Two exposed aspartates, a stretch of loop backbone and a pair of phenylalanines make a chemically mixed site. A binder has to cover the greasy rings while replacing the water that it strips from the polar groups. The site here belonged to serine O-acetyltransferase from the Vibrio harveyi group, and the binder was a nanobody.

Target sequence: MQVDKICVALYRCSYFFYNNKLKLIANIFRLLNVIIFSCHISPKAKLGKGIKLAHPTGIVIGDGVEVGDNCLIAQNVTLGVKNFYRNEYPKIGDNVVICANAVVLGDISVGNNVIIGANSTVIFDVPNNKVAIGSPARFKEFVL

Starting nanobody: EVQLVESGGGLVQAGGSLRLSCVASGITSSLDHMAWYRQPPGNERDWVATIKGDDTKYADSVKGRFTVSRDNAKNTLYLQMNSLEPEDTATYYCWDKKNDIWGQGTLVTVSS

This is the structural model for those sequences.
């Protein structure tokens, strides 16, 4: 728990300095996350309030990624581009759980109240209130 | 009020073709970002194809056989399905991202 708070704080610092035109300072905080946690979290990424990085190691979050509020991102999750020649990044809603080793790629949207299962590959839109499982993922209704 | 109504499903032999339609009502002008999904009997819902603006994307299992298109004058999304296989048997749903709504589905059965 405390370890994840440090990883999030380093990202928040990098985001703050990046948006205040202090890119060299922002990059120092980004590099600290790489060195300490092996997490590559872009200072340009927009991560909402209450984010939790469970077991923060091997997480990759690209420049154009947006994540809503109260999300949980587990170890070895990749949020990034599908095609290296196109800067197209996923947009993720609120209250989303992204389980270990999941891969979410490309210009897609993931709705609110979604669970992305472990080892899942998500390369298409996931509507609200779904559980997405598999590679490539399929989804079903999220039953509370 | 926005509604989506799919049609064009039915029984077809393997190798045959069908064209599905999804008519949107209550939408003022935007069929900009829509998708087709399918639910095979006893399975979870699969992604089939997406249209966003002029960009189209397809699941690997249907690439080269299925074509998604849009007629904004008719507020209609189409899915042209060629070279149908028994594995394509499913209920097909259209989805509109802007309004987060689904149609009721149209059943496609491909016999061998």
């Amino acid at each position: 728990m405390q370890v994840d708070k440090i990883c999030v704080a380093l990202y928040r610092c990098s985001y703050f300095f990046y948006n205040n035109k202090l890119k060299l300072i922002a990059n120092i905080f980004r590099l600290l996350n790489v060195i300490i946690f092996s997490c590559h979290i872009s200072p340009k990424a927009k991560l909402g309030k209450g984010i939790k990085l469970a077991h923060p190691t091997g997480i990759v979050i690209g420049d154009g990624v947006e994540v809503g509020d109260n999300c949980l991102i587990a170890q070895n999750v990749t949020l990034g581009v599908k095609n290296f020649y196109r800067n197209e990044y996923p947009k993720i809603g609120d209250n989303v759980v992204i389980c270990a080793n999941a891969v979410v790629l490309g210009d897609i949207s993931v709705g609110n109240n979604v669970i992305i299962g472990a080892n899942s590959t998500v390369i298409f839109d996931v509507p609200n209130n779904k559980v997405a499982i598999g590679s490539p993922a399929r989804f079903k209704e999220f039953v509370l | 009020e926005v509604q989506l109504v799919e049609s064009g499903g039915g029984l077809v032999q393997a190798g045959g073709s069908l064209r599905l339609s999804c008519v949107a009502s209550g939408i003022t002008s935007s069929l900009d970002h829509m998708a087709w999904y399918r639910q095979p009997p006893g399975n979870e819902r699969d992604w089939v194809a997406t249209i966003k603006g002029d960009d189209t994307k397809y699941a690997d299992s249907v690439k080269g056989r299925f074509t998604v298109s849009r007629d904004n004058a008719k507020n209609t999304l189409y899915l042209q399905m060629n070279s149908l296989e028994p594995e394509d048997t499913a209920t097909y749903y259209c989805w509109d991202k802007k309004n987060d709504i689904w149609g009721q589905g149209t059943l496609v059965t491909v016999s061998s």

All structures and outcomes were computed predictions, not measurements. Numbering runs sequentially along each chain, without an antibody scheme.

At the start, the nanobody's framework residues Tyr37, Arg45, Trp47 and Trp102 covered the target's Phe124 and Phe139, while its Glu44 and Asp46 met target Arg138. Its binding loops, the CDRs, contributed His33, Lys52, Trp95 and Asp100. Each design was built on the best so far, called the template.

## Design 1: positions 52, 53 and 100

With arginine in place of Lys52, aspartate in place of Gly53 and arginine in place of Asp100, this design lost heavily to the template on predicted affinity. Lys52 in CDR2 had formed a salt bridge with target Asp107, Asp100 in CDR3 had hydrogen-bonded to target Asn128, and Gly53 had lacked a steady partner. The variant could not be placed reliably, so its new contacts were unknown.

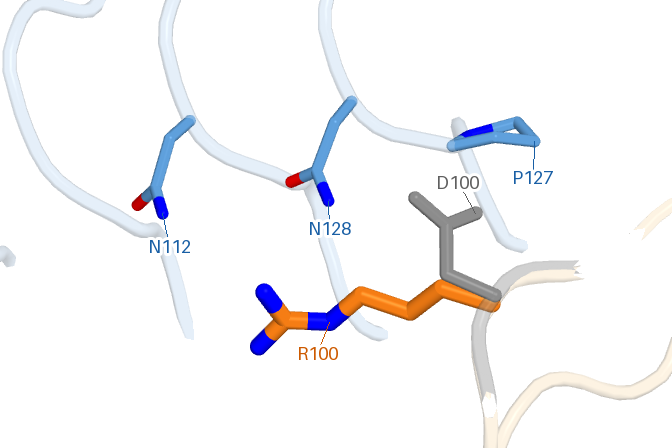
Arginine (orange) in place of Asp100 (gray), overlaid on the template's pose near target Asn112, Pro127 and Asn128 (blue). The close-ups each come from a single predicted structure, whose polar contacts are dashed; the discussion ignores those that don't recur across predictions.

## Design 2: positions 33, 52 and 97

Serine in place of His33, leucine in place of Lys52 and tyrosine in place of Lys97 deserved a look because they sharply impaired predicted binding. His33 in CDR1 had hydrogen-bonded to target Asp125, while Lys97 in CDR3 had only grazed target Ser109. No dependable pose emerged, but serine's short reach and leucine's lack of charge may have left both target aspartates without partners.

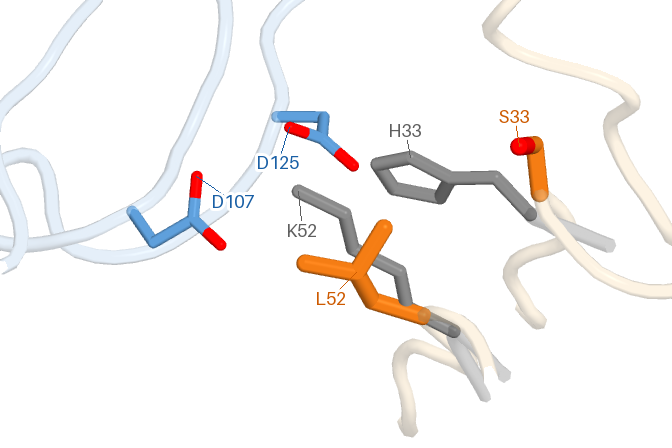
Leucine in place of Lys52 and serine in place of His33, overlaid near target Asp107 and Asp125.

## Design 3: positions 52 and 100

With asparagine in place of Lys52 and threonine in place of Asp100, the modelled interaction lost much of its strength. Staying polar did not preserve a clear pose. Giving up the salt bridge to target Asp107 or disturbing the bond to target Asn128 could have been responsible.

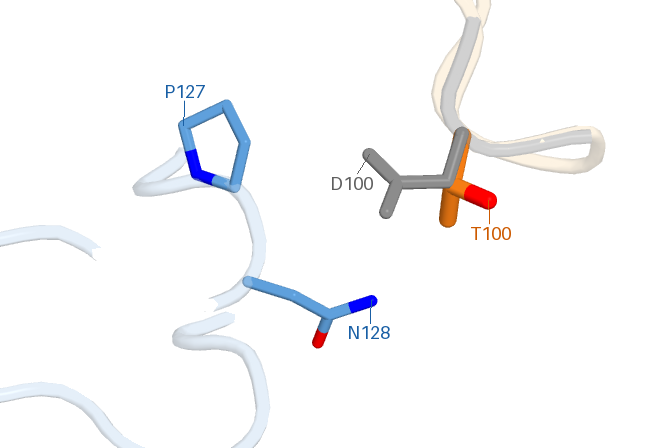
Threonine in place of Asp100, overlaid near target Pro127 and Asn128.

## Design 4: positions 95 and 100

The model said that leucine in place of Trp95 and arginine in place of Asp100 greatly strengthened the interface, and this design became the template. In CDR3, Trp95 had rested against target Asp125 and Pro127, whereas the smaller leucine touched only Asp125. Arg100 lay against target Ser109, replacing the bond to Asn128.

The whole nanobody also shifted. Its His33 switched from target Asp125 to Asp107, its Tyr37 left target Phe139 and gained packing and a hydrogen bond with Asp125, and its Arg45 lost a backbone bond to Phe139. In this template, binder Lys97 engaged both aspartates. Less bulk at 95 may have allowed the new seating, but neither substitution was tested alone, and Arg100 had also appeared in the first design.

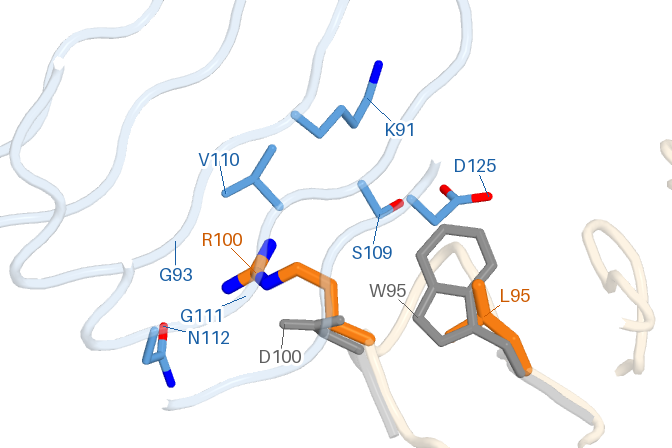
Leucine in place of Trp95 and arginine in place of Asp100 near target Ser109 and Asp125, with the old binder overlaid on the new pose.

## Design 5: positions 57, 97 and 100

Next came glutamate in place of Lys57, glycine in place of Lys97 and valine in place of Arg100, a change predicted to be strongly destabilizing for binding. Lys57 in CDR2 had paired with target Glu88, despite the like charge of nearby target Arg86. Lys97 had paired with target Asp125 and hydrogen-bonded to the Asp107 backbone. Losing both salt bridges may explain why no clear pose remained.

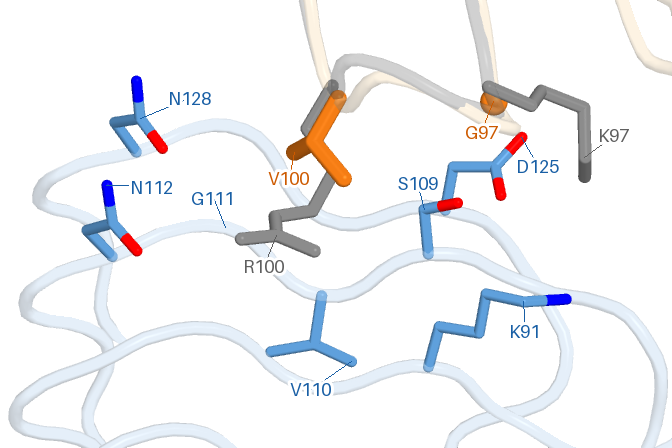
Valine in place of Arg100 and glycine in place of Lys97, near target Ser109 and Asp125.

## Design 6: positions 97 and 100

For tyrosine in place of Lys97 and valine in place of Arg100, the computed verdict was a large loss. Keeping Lys57 was therefore not enough to define a pose. Tyrosine could not offer target Asp125 a positive charge, and valine may have been too short to reach target Ser109.

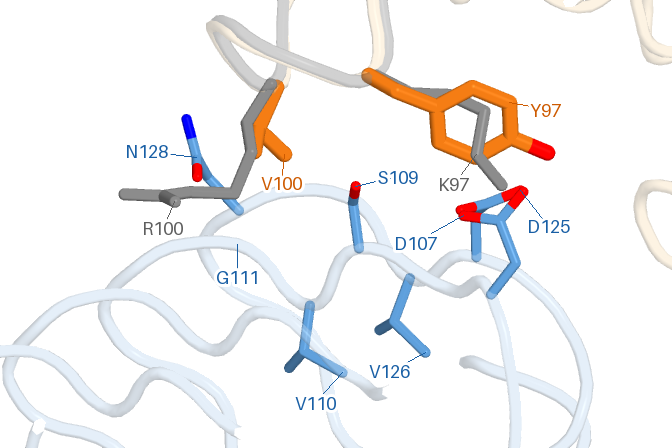
Tyrosine in place of Lys97 and valine in place of Arg100, overlaid near target Asp107, Ser109 and Asp125.

## Design 7: positions 33, 95 and 99

Asparagine in place of His33, tryptophan in place of Leu95 and histidine in place of Asn99 left this design far behind the template on predicted affinity. Asn99 had made no lasting contact, so the likelier causes were losing His33's bond to target Asp107 or restoring bulk beside target Asp125. The placement was too uncertain to tell.

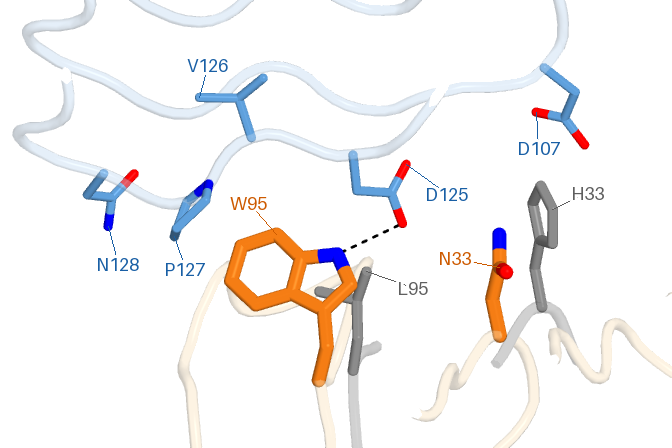
Tryptophan in place of Leu95 and asparagine in place of His33, near target Asp107, Asp125 and Pro127.

## Design 8: positions 57, 95 and 97

With valine in place of Lys57, glycine in place of Leu95 and serine in place of Lys97, the modelled interaction became far weaker. The substitutions removed the charges facing target Glu88 and Asp125, along with leucine's packing surface. The smaller residues presumably left too little to hold a definite pose.

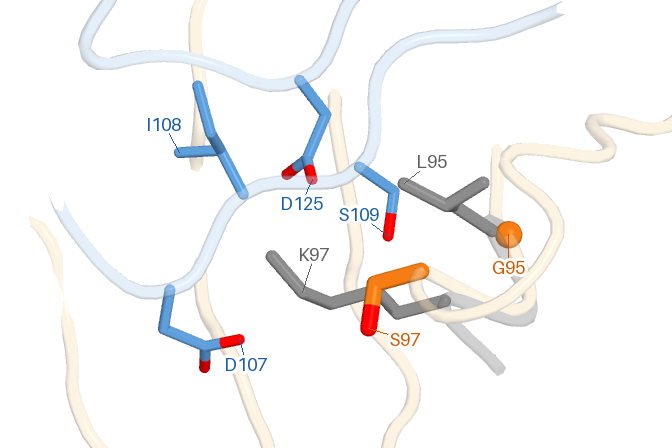
Serine in place of Lys97 and glycine in place of Leu95, overlaid near target Asp107 and Asp125.

## Design 9: positions 57 and 97

According to the model, alanine in place of Lys57 and isoleucine in place of Lys97 greatly weakened the interface. Leu95 and Arg100 remained, yet no reliable pose was found, which implicated one or both lysines. Hydrocarbon side chains could not reproduce their salt bridges to target Glu88 and Asp125.

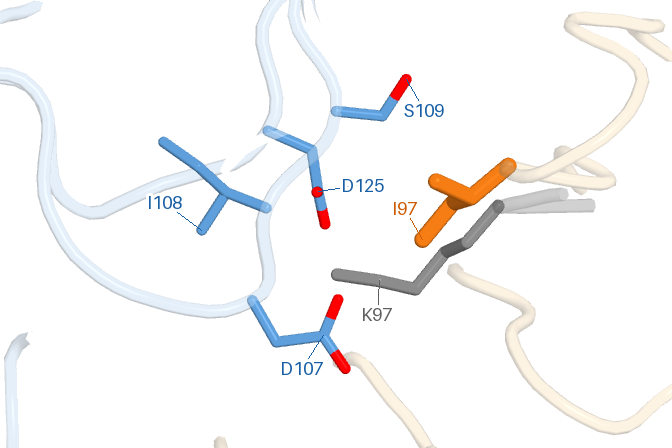
Isoleucine in place of Lys97, near target Asp107, Ser109 and Asp125.

## Design 10: positions 52, 57 and 100

Phenylalanine in place of Lys52, alanine in place of Lys57 and proline in place of Arg100 were predicted to destabilize binding severely. Lys52 no longer had a steady contact in this template. The lost pairing with target Glu88, or proline constraining the loop beside target Ser109, seemed likelier explanations, though the new geometry was unresolved.

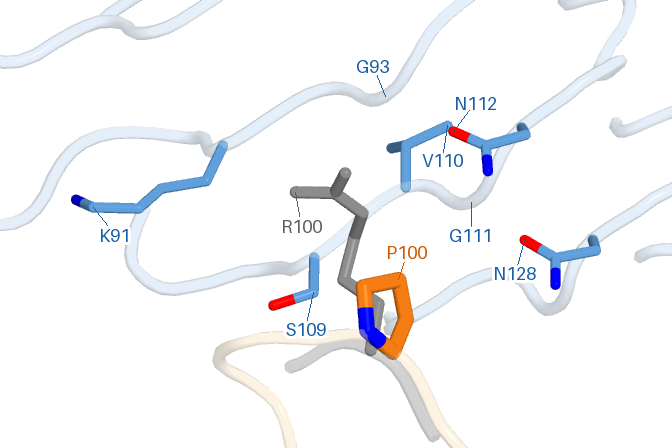
Proline in place of Arg100, overlaid near target Ser109, Val110 and Gly111.

## Design 11: positions 57 and 100

Glutamate in place of Lys57 and aspartate in place of Arg100 came out as a large computed loss. Glutamate might have suited target Arg86, but it also risked repelling target Glu88, lysine's former partner. Aspartate reversed a second charge beside target Ser109. No trustworthy pose emerged to help distinguish these effects.

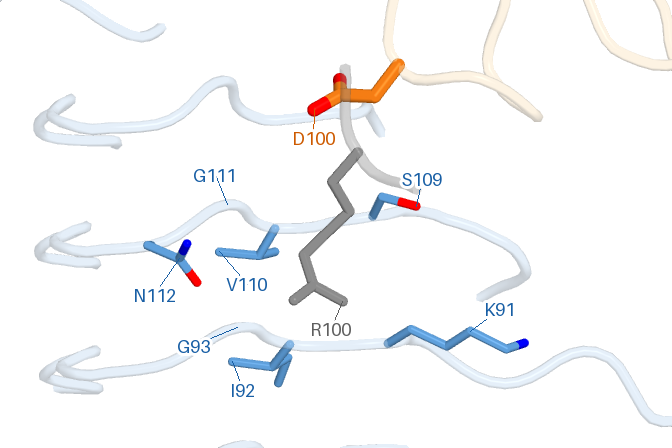
Aspartate in place of Arg100, near target Lys91, Ser109 and Gly111.

## Design 12: positions 50 and 97

With isoleucine in place of Thr50 and arginine in place of Lys97, the design lost badly on predicted affinity. Thr50 in CDR2 had only brushed target Asp107. Arginine kept the charge at 97, yet the pose became uncertain. Its broad tip may not have fitted between the target aspartates, or isoleucine may have crowded Asp107.

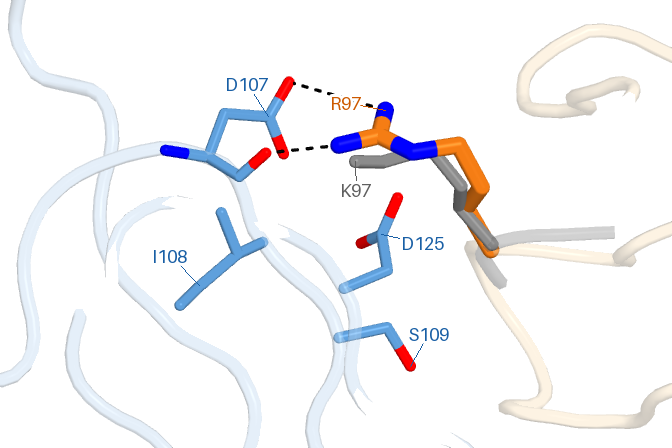
Arginine in place of Lys97, near target Asp107 and Asp125.

## Design 13: positions 52, 55 and 100

Asparagine in place of Lys52, serine in place of Asp55 and asparagine in place of Arg100 deserved a look because they improved predicted binding. All three entered the template. In CDR2, Asn52 just grazed target Asp107, and Ser55 dropped a faint contact with target Arg86.

Where Arg100 had simply leaned on target Ser109, Asn100 hydrogen-bonded to that side chain and to the backbones of target Ser109 and Val126, while resting against Gly111. A compact amide can both donate and accept hydrogen bonds, which suits exposed backbone. That plausibly drove the gain, although the substitution was not isolated.

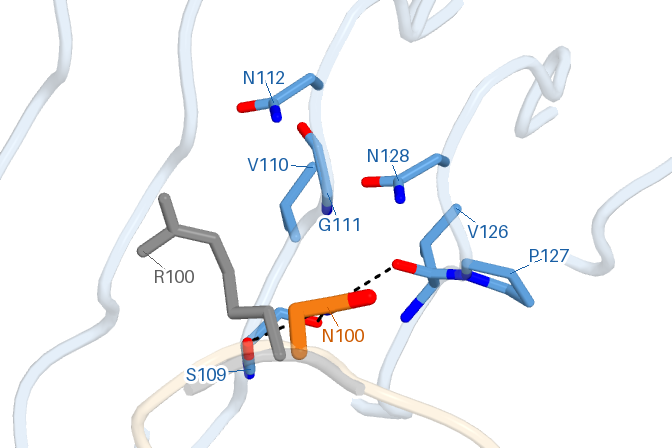
Asparagine in place of Arg100, near target Ser109, Gly111 and Val126.

## Design 14: positions 33, 57 and 100

With serine in place of His33, tyrosine in place of Lys57 and aspartate in place of Asn100, the modelled interaction fell far below the new template's strength. Contacts with target Asp107 and Glu88 were both at stake, and aspartate's side chain could not donate hydrogen bonds as asparagine's could. Any of these might explain the ill-defined pose.

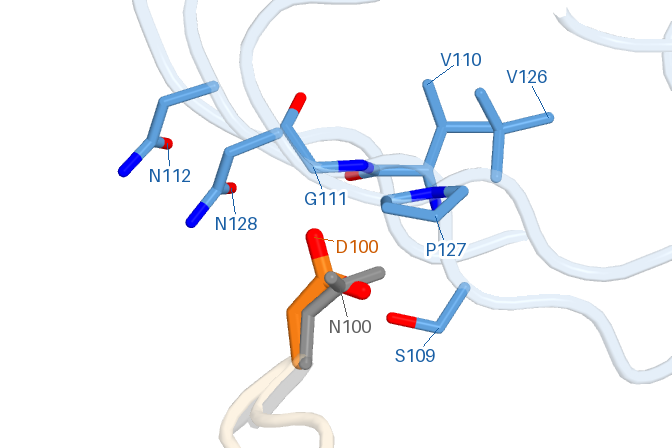
Aspartate in place of Asn100, overlaid near target Ser109 and Val126.

## Design 15: positions 33, 95 and 100

The model indicated that tyrosine in place of His33, tryptophan in place of Leu95 and aspartate in place of Asn100 drastically weakened the interface. No convincing placement survived. Larger rings may have crowded target Asp107 and Asp125, while aspartate may have disrupted the bonds to target Ser109 and Val126.

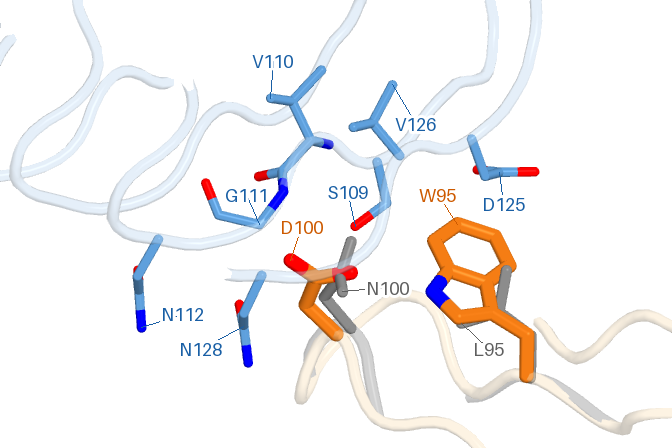
Aspartate in place of Asn100 and tryptophan in place of Leu95, overlaid near target Ser109, Asp125 and Val126.

## Design 16: positions 97 and 100

For histidine in place of Lys97 and tyrosine in place of Asn100, the predicted verdict was a heavy loss. In the template, Lys97 formed salt bridges with both target Asp107 and Asp125. The new contacts could not be established, but a shorter, mostly neutral histidine was unlikely to do the same, and tyrosine was probably too large for asparagine's niche.

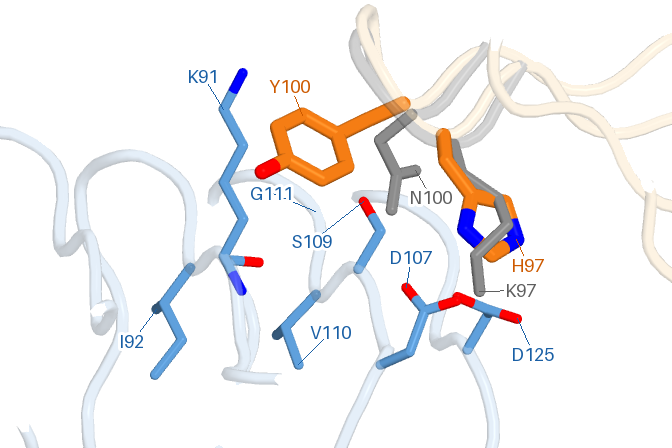
Tyrosine in place of Asn100 and histidine in place of Lys97, overlaid near target Asp107, Ser109 and Asp125.

## What the predictions favored

Design 13 was the best overall, with predicted binding far better than the start. It carried Asn52, Ser55, Leu95 and Asn100.

Final nanobody: EVQLVESGGGLVQAGGSLRLSCVASGITSSLDHMAWYRQPPGNERDWVATINGDSTKYADSVKGRFTVSRDNAKNTLYLQMNSLEPEDTATYYCLDKKNNIWGQGTLVTVSS

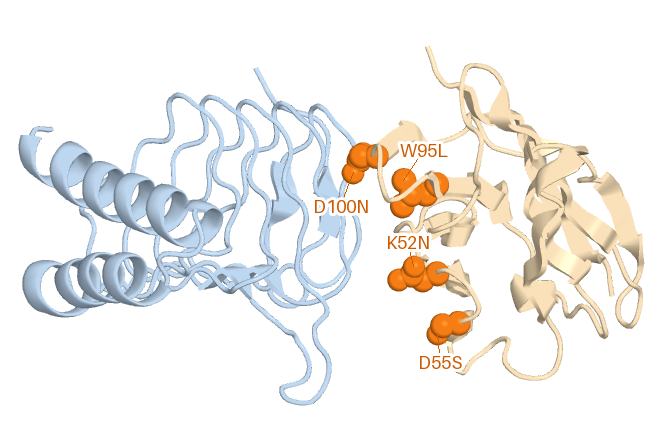
The final complex, with the target pale blue, the binder pale orange and the side chains that differ from the start as orange spheres.

The predictions favored a polar center, with binder Lys97 between target Asp107 and Asp125, supported by hydrogen bonds from binder His33 and Tyr37. Around it, the best design had a moderately sized hydrophobic residue at 95, a small neutral amide at 100 to meet the target's backbone, and a lysine at 57 facing target Glu88. Its framework, which was never varied, set Trp47, Arg45 and Trp102 against target Phe124, Phe139 and Pro127, respectively, and paired Asp46 with target Arg138. Binder positions 52 and 55 tolerated small polar residues.

Because substitutions always came in groups, advice on single positions remained an inference. Within that limit, the predictions argued against replacing the binder's His33, Lys57 or Lys97 and, once the pose had shifted, against restoring tryptophan at 95 or putting an acidic, hydrophobic or aromatic side chain at 100.